A small serine on one of the target's strands is the meeting point of this binding site: each binding loop of the starting nanobody forms a hydrogen bond with it. The target is a DUF3805 domain-containing protein from an Acidobacteriota bacterium, possibly just one domain of it, and the binder is a 112-residue nanobody (VHH). All structures and binding effects here come from computer prediction, not laboratory measurement.

The target sequence: MPVLTDPMGWFTVEVPDGWNRHTEDCVTTLRSPRGIGLLYLSAARHSRGRQDSFGGADFLSRFLRSLGLEVEESEIALTPGLGCRIYTYARRTESAHWTFWSVTDDETALLMSYACSLAELGRESEEVEGIVRSARLYHSAPLH

The starting nanobody: EVQLVESGGGLVQAGGSLRLSCVASGIKISSHPNAWYRQPPGNERDWVATIWAGLIVEADSVKGRFTVSRDNAKNTLYLQMNSLEPEDTATYYCWDFYYDIWGQGTLVTVSS

The two are predicted to dock like this:
């Protein structure tokens, strides 16, 4: 099982064999060889001042509102990860299905989004959810 | 120290164009959700546009007229404003979502 390591060393995820992966400017994109949808990943870490802004469903809902979406915190699901918390929000538009995640341990936040066409919905959801559940967050690496 | 610094504001005639810049220091913004907001005189701060990775979302009031972009090598966020109208008069702020930090703002005045 190939492991993808963030260039800053802040997270790892397990990526299925054959998936294309590209990292540029600390943003990672993942896409299956079938070309169904696209998974974006990026992370940030508090150095010392705003640790509470990564916690809870509030963090993901603030991000979604910054995209112009009306989101109630009750629409955000919480599941446990590997020493972290995984918050999930999914939204269907006229043309696409979007899923957003934040994965956090209160110091590091990993934001992810996945989108596919409505016709393709569900075709690779198990693999995408597997990538998300495999996420591990690491501490103490400096941002700079 | 972490800073965002906006520039490029000024006085412009209706129908004109301006490009705003937001230079980040002390953080690398290439992977961050970043946004432009504006505060018209005497009013609340309003969302304008957000960029994150390849995702760009713009408020309906500016679609087709404003374009957000980012130059990662310069650690700089841009707002290209075209077809300006008097109601676009505001102080424009850039914002980093992860760190919840704002720049000091740059004033744009659109005269009729």
């Amino acid at each position: 099982m190939p492991v993808l390591t963030d260039p800053m060393g802040w997270f790892t995820v397990e990526v299925p064999d054959g998936w294309n992966r590209h990292t540029e400017d600390c943003v990672t994109t993942l896409r299956s060889p079938r070309g169904i949808g696209l998974l974006y990943l990026s992370a940030a870490r508090h150095s010392r001042g705003r640790q509470d802004s990564f916690g809870g469903a509030d963090f993901l809902s603030r991000f979604l509102r910054s995209l112009g979406l009306e989101v109630e915190e009750s629409e955000i699901a919480l599941t446990p990860g590997l020493g972290c918390r995984i918050y999930t929000y999914a939204r269907r538009t006229e043309s696409a299905h979007w899923t957003f995640w934040s994965v956090t341990d209160d110091e590091t936040a990993l934001l992810m989004s996945y989108a596919c066409s409505l016709a393709e919905l569900g075709r690779e959801s198990e693999e995408v959810e597997g990538i998300v559940r495999s996420a591990r967050l690491y501490h103490s690496a400096p941002l700079h | 120290e972490v800073q965002l610094v906006e520039s490029g504001g000024g006085l412009v005639q209706a129908g004109g164009s301006l490009r705003l810049s937001c230079v980040a220091s002390g953080i690398k913004i290439s992977s961050h959700p970043n946004a432009w907001y504006r505060q018209p005189p005497g009013n609340e701060r309003d969302w304008v546009a957000t960029i994150w990775a390849g995702l760009i979302v713009e408020a309906d009031s500016v679609k087709g007229r404003f374009t957000v972009s980012r130059d990662n090598a310069k650690n700089t966020l841009y707002l290209q404003m075209n077809s300006l109208e008097p109601e676009d008069t505001a102080t424009y702020y850039c914002w980093d979502f992860y760190y919840d930090i704002w720049g000091q703002g740059t004033l744009v005045t659109v005269s009729s």

Residues are numbered sequentially along each chain, not by an antibody scheme. That serine is the target's Ser42. Nearby lie a helical face carrying Phe59, Arg62, Phe63, Ser66 and Leu67, and a loop carrying Asp25 and Cys26. Each step makes one substitution in the parent sequence, meaning the best design so far.

## Step 1: S30H

The binder's Ser30, in CDR1, rests against the target's Asp25 and hydrogen bonds to its backbone. Introduced into this binder, S30H is a predicted setback for binding. Histidine still touches Asp25, but the hydrogen bond is gone, probably because the ring cannot place a donor where the short hydroxyl sat. Ser30 stays.

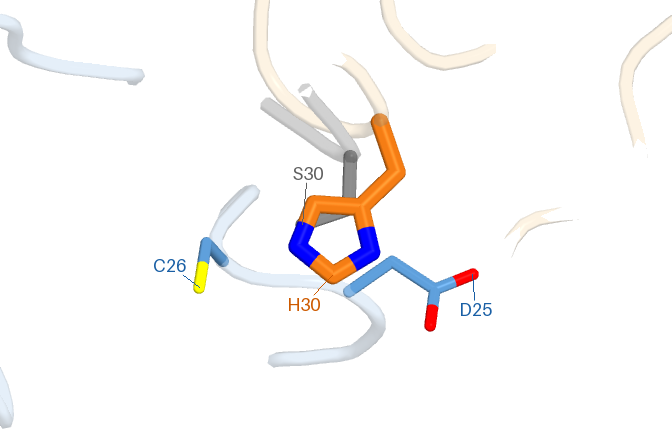
S30H beside the target's Asp25 and Cys26, with the old side chain gray, the new one orange and target residues blue. Dashes in these pictures mark polar contacts in a single prediction; the text goes by what most predictions agree on, which may be fewer bonds.

## Step 2: D100G

The binder's Asp100, in CDR3, has no consistent contact with the target. With D100G, predicted binding is weakened relative to the parent sequence. Glycine makes no lasting contact either, so the interface offers no explanation, though a floppier loop is one possibility. Asp100 is kept.

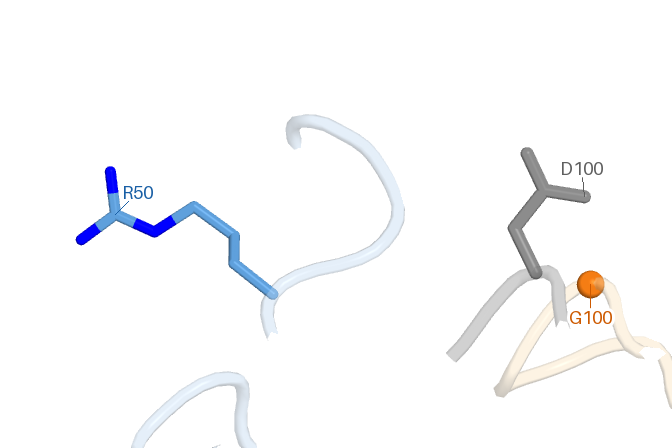
D100G with the target's Arg50.

## Step 3: Y99H

Next door in CDR3, Tyr99 hydrogen bonds to the backbone of the target's Arg45. The binder bearing Y99H is predicted to underperform the parent sequence. The model cannot place this variant reliably. The shorter histidine may fall short of that backbone, but this is a guess, and Tyr99 remains.

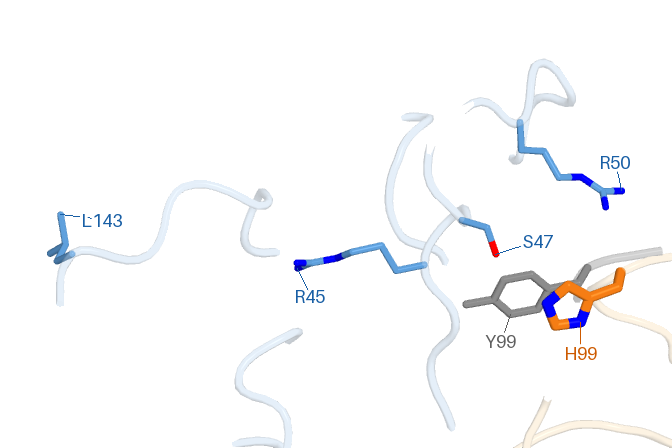
Y99H with the target's Arg45, Ser47, Arg50 and Leu143.

## Step 4: V57I

The binder's Val57, in CDR2, leans on the target's Leu67. If V57I is introduced, the predicted verdict for binding is severe impairment. No trustworthy pose emerges. Isoleucine adds only one carbon, which suggests little spare room around Leu67, a residue that the binder's Trp47, Thr50 and Leu55 also touch. Valine stays.

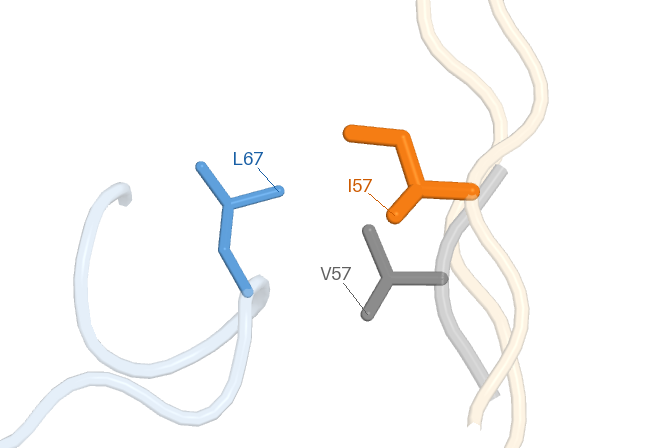
V57I next to the target's Leu67.

## Step 5: Y99R

Y99R replaces the CDR3 tyrosine that bonds to the backbone of the target's Arg45. In this binder, it is a large predicted setback, and the complex has no dependable arrangement. Arginine gives up the ring and may bring a positive charge uncomfortably near Arg45. The substitution is dropped.

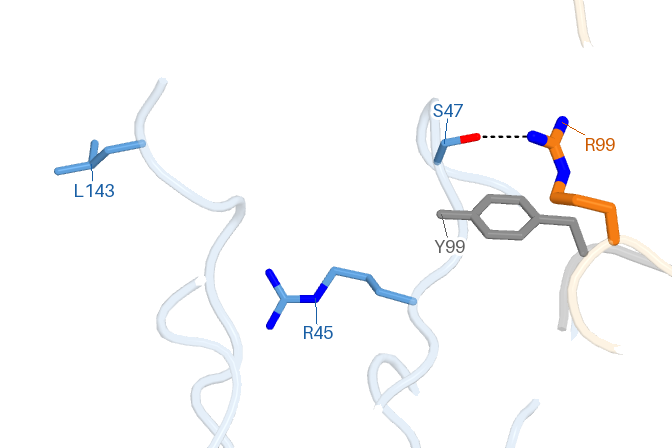
Y99R with the target's Arg45, Ser47 and Leu143.

## Step 6: S31D

The binder's Ser31, in CDR1, touches the target's Cys26 and uses its own backbone to hydrogen bond with Ser42. With S31D, predicted binding is greatly weakened relative to the parent sequence. The pose becomes uncertain. Aspartate is larger than serine and negatively charged, plausibly a poor match for a close approach beside the target's Asp25. It is not carried forward.

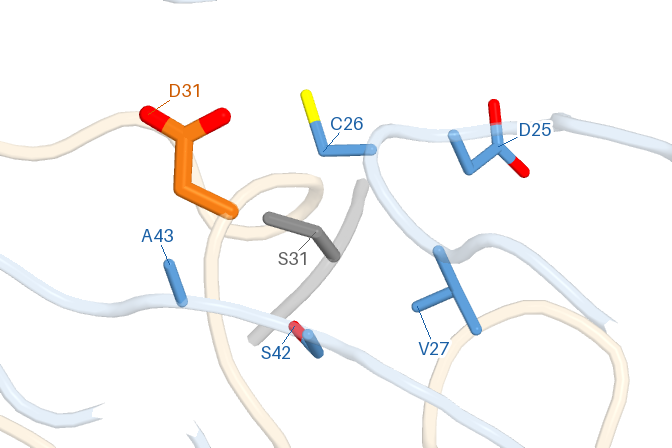
S31D among the target's Asp25, Cys26, Val27, Ser42 and Ala43.

## Step 7: Y98R

The binder's Tyr98, in CDR3, hydrogen bonds to the backbone and side chain of the target's Ser42 while lying against Ala43, Ala44, Phe59 and Leu111. The binder bearing Y98R is expected to underperform the parent sequence. Its placement is unreliable, but a likely cost is putting a charged group into mostly nonpolar surroundings. Tyr98 stays.

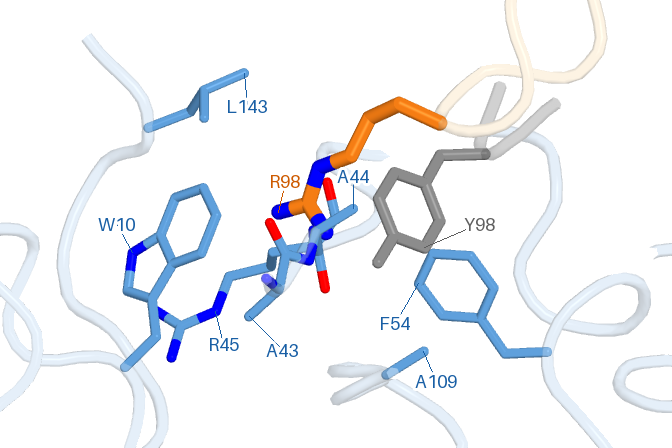
Y98R laid onto the earlier design's pose, near the target's Ala43, Ala44, Arg45 and Phe54.

## Step 8: Y98G

Y98G removes the same side chain altogether, both the hydroxyl that reaches the target's Ser42 and the ring against Phe59 and Leu111. If it is introduced, the predicted verdict is severe impairment. The model finds no settled pose. Glycine presumably leaves the pocket empty and loosens CDR3, so the parent sequence stands.

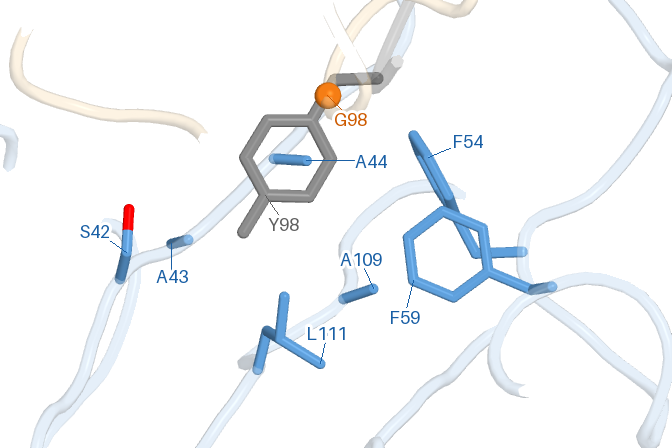
Y98G with the target's Ser42, Ala43, Ala44, Phe59 and Leu111.

## Step 9: D100E

D100E lengthens the binder's Asp100, which makes no regular target contact, while keeping its charge. Introduced here, it is a predicted setback for binding. Glutamate forms a salt bridge with the target's Arg62 but also approaches the negative Asp52. Repulsion may outweigh the attraction, since an exposed salt bridge often contributes little. Aspartate is retained.

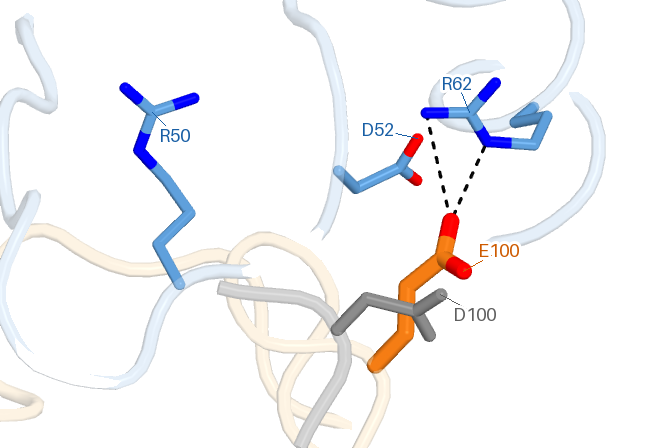
D100E with the target's Arg50, Asp52 and Arg62.

## Step 10: S31G

S31G strips the side chain from the CDR1 serine that touches the target's Cys26 and bonds through its backbone to Ser42. Predicted binding is improved relative to the parent sequence. Gly31 gives up the Cys26 contact, keeps the bond to Ser42 and gains a backbone-to-backbone hydrogen bond with Asp25. Glycine probably lets the loop nestle closer, which also fits the poor showing of the bulkier aspartate. This variant becomes the parent sequence.

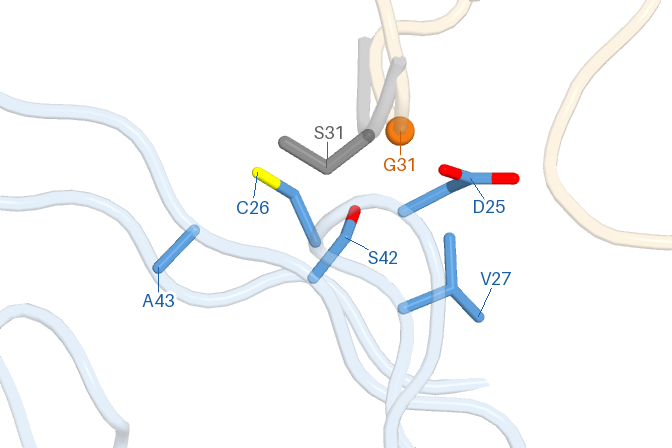
S31G among the target's Asp25, Cys26, Val27, Ser42 and Ala43.

## Step 11: F97D

In the new parent sequence, CDR3's Phe97 sits against the target's Phe59, Arg62, Phe63 and Leu111. The binder bearing F97D is predicted to underperform that parent by a wide margin, and it cannot be placed with confidence. Although Arg62 offers an opposite charge, the rest of this patch is greasy and would likely make a poor home for a carboxylate. Phe97 stays.

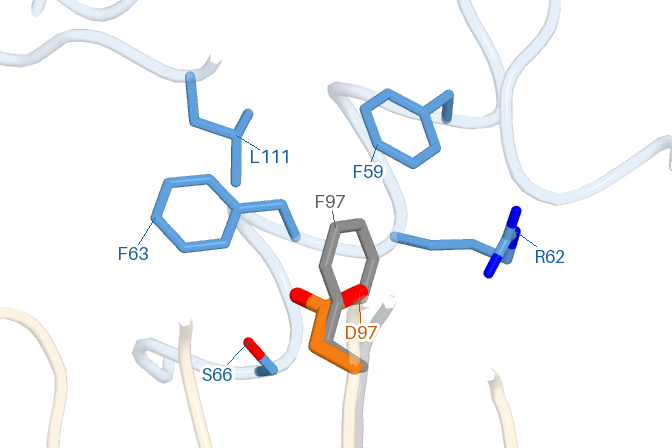
F97D laid onto the earlier design's pose, with the target's Phe59, Arg62, Phe63, Ser66 and Leu111.

## Step 12: W95R

The binder's Trp95, also in CDR3, lies against the target's Ser66. If W95R is introduced, the predicted verdict for binding is impairment. Arg95 ends up near the target's Arg62, while the binder's Phe97 trades its contacts with Phe59 and Leu111 for one with Ser66. Repulsion between the arginines and the displaced phenylalanine could both contribute. Trp95 is kept.

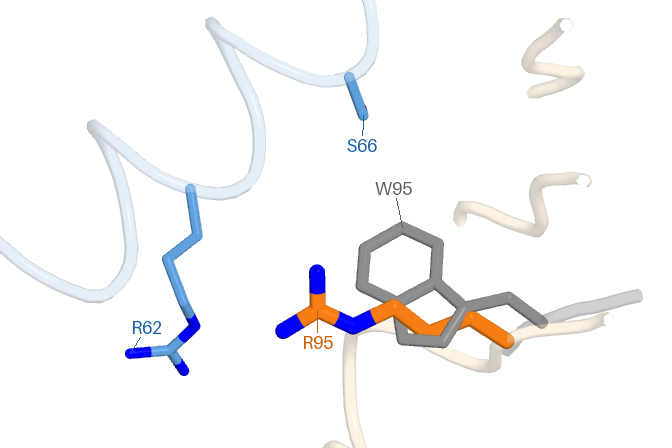
W95R with the target's Arg62 and Ser66.

## Step 13: Y98K

With Gly31 in place, the binder's Tyr98 still bonds to the target's Ser42 and touches Ala43, Ala44, Phe59 and Leu111. Introduced into this binder, Y98K is a large predicted setback. No reliable pose results. Like arginine, lysine probably suffers from bringing a flexible, charged chain to a spot suited to a flat ring, and it is set aside.

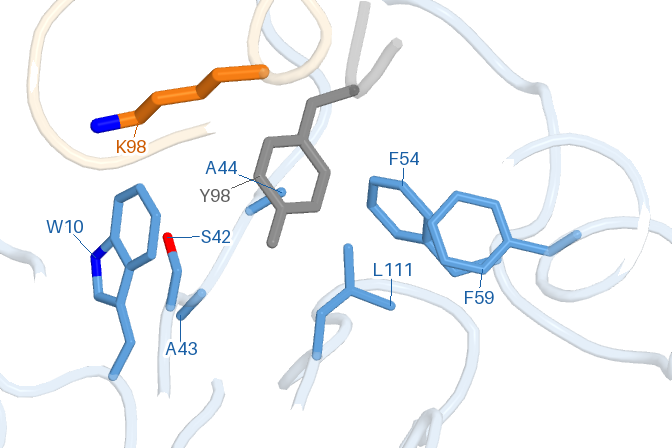
Y98K with the target's Ser42, Ala43, Ala44, Phe59 and Leu111.

## Step 14: Y98L

Y98L offers a purely nonpolar replacement for the tyrosine that spans the target's Ser42, Phe59 and Leu111. Predicted binding is weakened relative to the parent sequence. Leu98 touches Ala44, Arg45 and Phe54 and makes a backbone hydrogen bond to His46, but no longer reaches Ser42. Elsewhere, the binder's Pro33 and Phe97 lose touch with Leu111, and its Trp47 with Ser66. Hydrophobicity alone seems insufficient, and tyrosine stays.

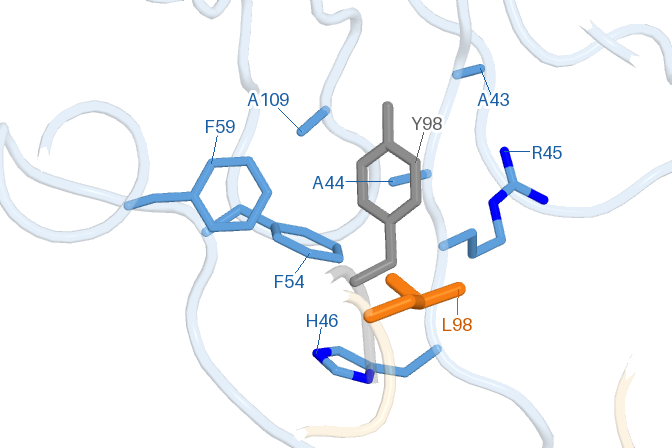
Y98L with the target's Ala44, Arg45, His46, Phe54 and Phe59.

## Step 15: Y98H

Y98H puts a smaller polar ring in place of the tyrosine that bonds to the target's Ser42 and lies against Phe59 and Leu111. The binder bearing it is predicted to fall far behind the parent sequence, with no convincing pose. Histidine may lack both the reach and the nonpolar surface that this pocket seems to need. Tyr98 is retained.

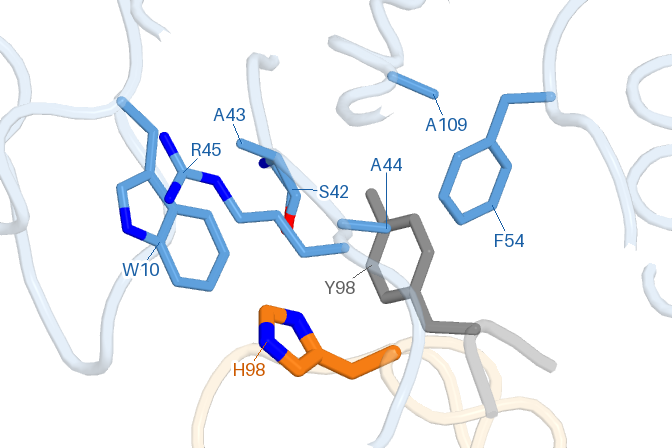
Y98H with the target's Ser42, Ala43, Ala44, Arg45 and Phe54.

## Step 16: Y99H

Y99H returns, now alongside Gly31. In this parent sequence, the binder's Tyr99 only grazes the target's Arg45 and His46, without its earlier backbone hydrogen bond. If Y99H is introduced, the predicted verdict for binding is improvement. His99 has no persistent target contact, so the contacts do not explain the gain. The reversal from step 3 may arise because tyrosine now has no bond to lose. The S31G/Y99H variant becomes the parent sequence.

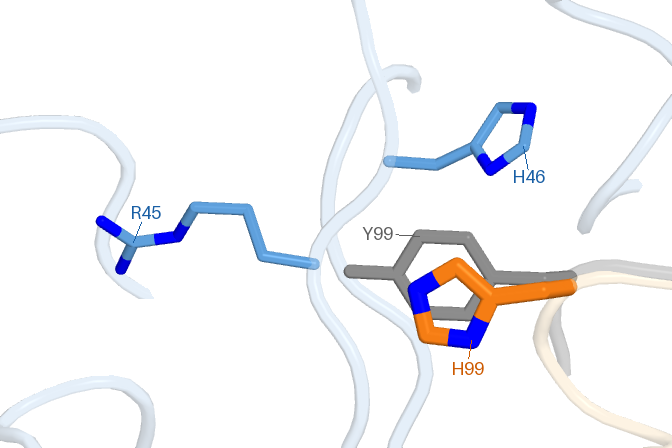
Y99H with the target's Arg45 and His46.

## Step 17: F97V

F97V shrinks the CDR3 phenylalanine that contacts the target's Phe59, Arg62, Phe63 and Leu111. Introduced into this binder, it is a large predicted setback. Val97 touches Arg62, Phe63 and Ser66 and bonds through its backbone to Arg62, but misses Phe59 and Leu111. The binder's Trp95, Tyr98 and Asp100 also gain contacts with Arg62, while its Trp52 loses Met112. These new contacts apparently cannot replace a ring seated in the hydrophobic patch, so Phe97 stays.

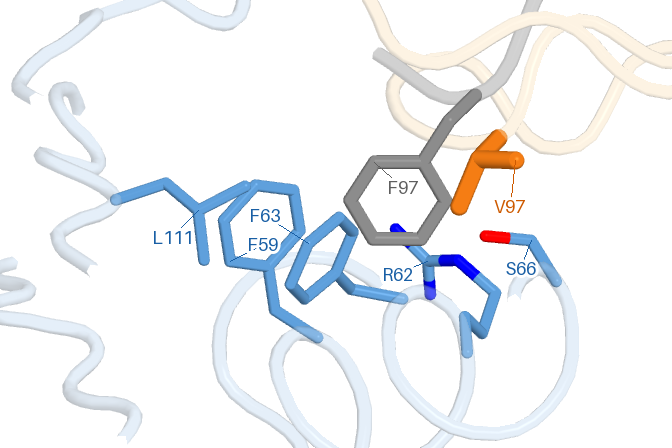
F97V with the target's Phe59, Arg62, Phe63, Ser66 and Leu111.

## What this target wants

The best design carries S31G/Y99H. It is predicted to bind far better than the starting nanobody, with moderate confidence in the modelled interface.

Its sequence: EVQLVESGGGLVQAGGSLRLSCVASGIKISGHPNAWYRQPPGNERDWVATIWAGLIVEADSVKGRFTVSRDNAKNTLYLQMNSLEPEDTATYYCWDFYHDIWGQGTLVTVSS

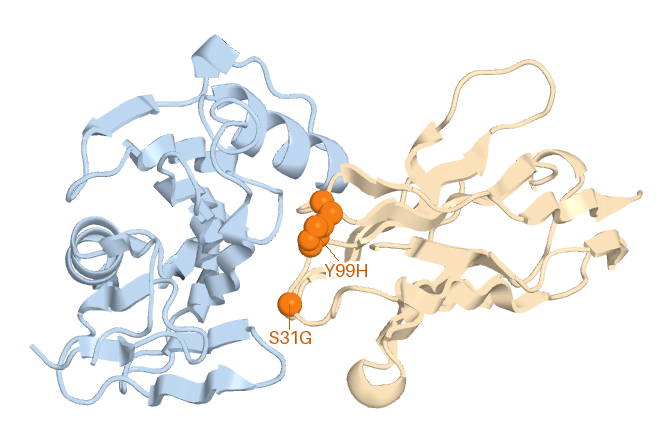
The whole final complex, with the target pale blue, the binder pale orange and the side chains that differ from the start as orange spheres.

The predictions favor an aromatic core in the binder's CDR3. Position 98 wants tyrosine, which combines hydrogen bonding to the target's Ser42 with nonpolar contact against Phe59 and Leu111. Position 97 wants a large hydrophobic ring against Phe59, Phe63 and Leu111, and Trp95 is preferred over arginine beside the target's Arg62 and Ser66. The binder's Trp52 also reaches Ser42 and the hydrophobic patch, while its Trp47 and Thr50 bond to the backbone of Ser66 and its Asn72 to Asp25, though none of these was varied.

Around that core, the predictions favor small binder residues: serine at 30 and glycine at 31 to bond with the backbone of the target's Asp25, and valine over isoleucine at 57 against Leu67. Aspartate is preferred at 100, and histidine at 99 only once Gly31 is present, neither for a reason the contacts make clear. The models argue against charged or smaller side chains at 97 and 98, extra bulk at 30, 31 and 57, and charges placed near like charges on the target, even when a new salt bridge comes with them.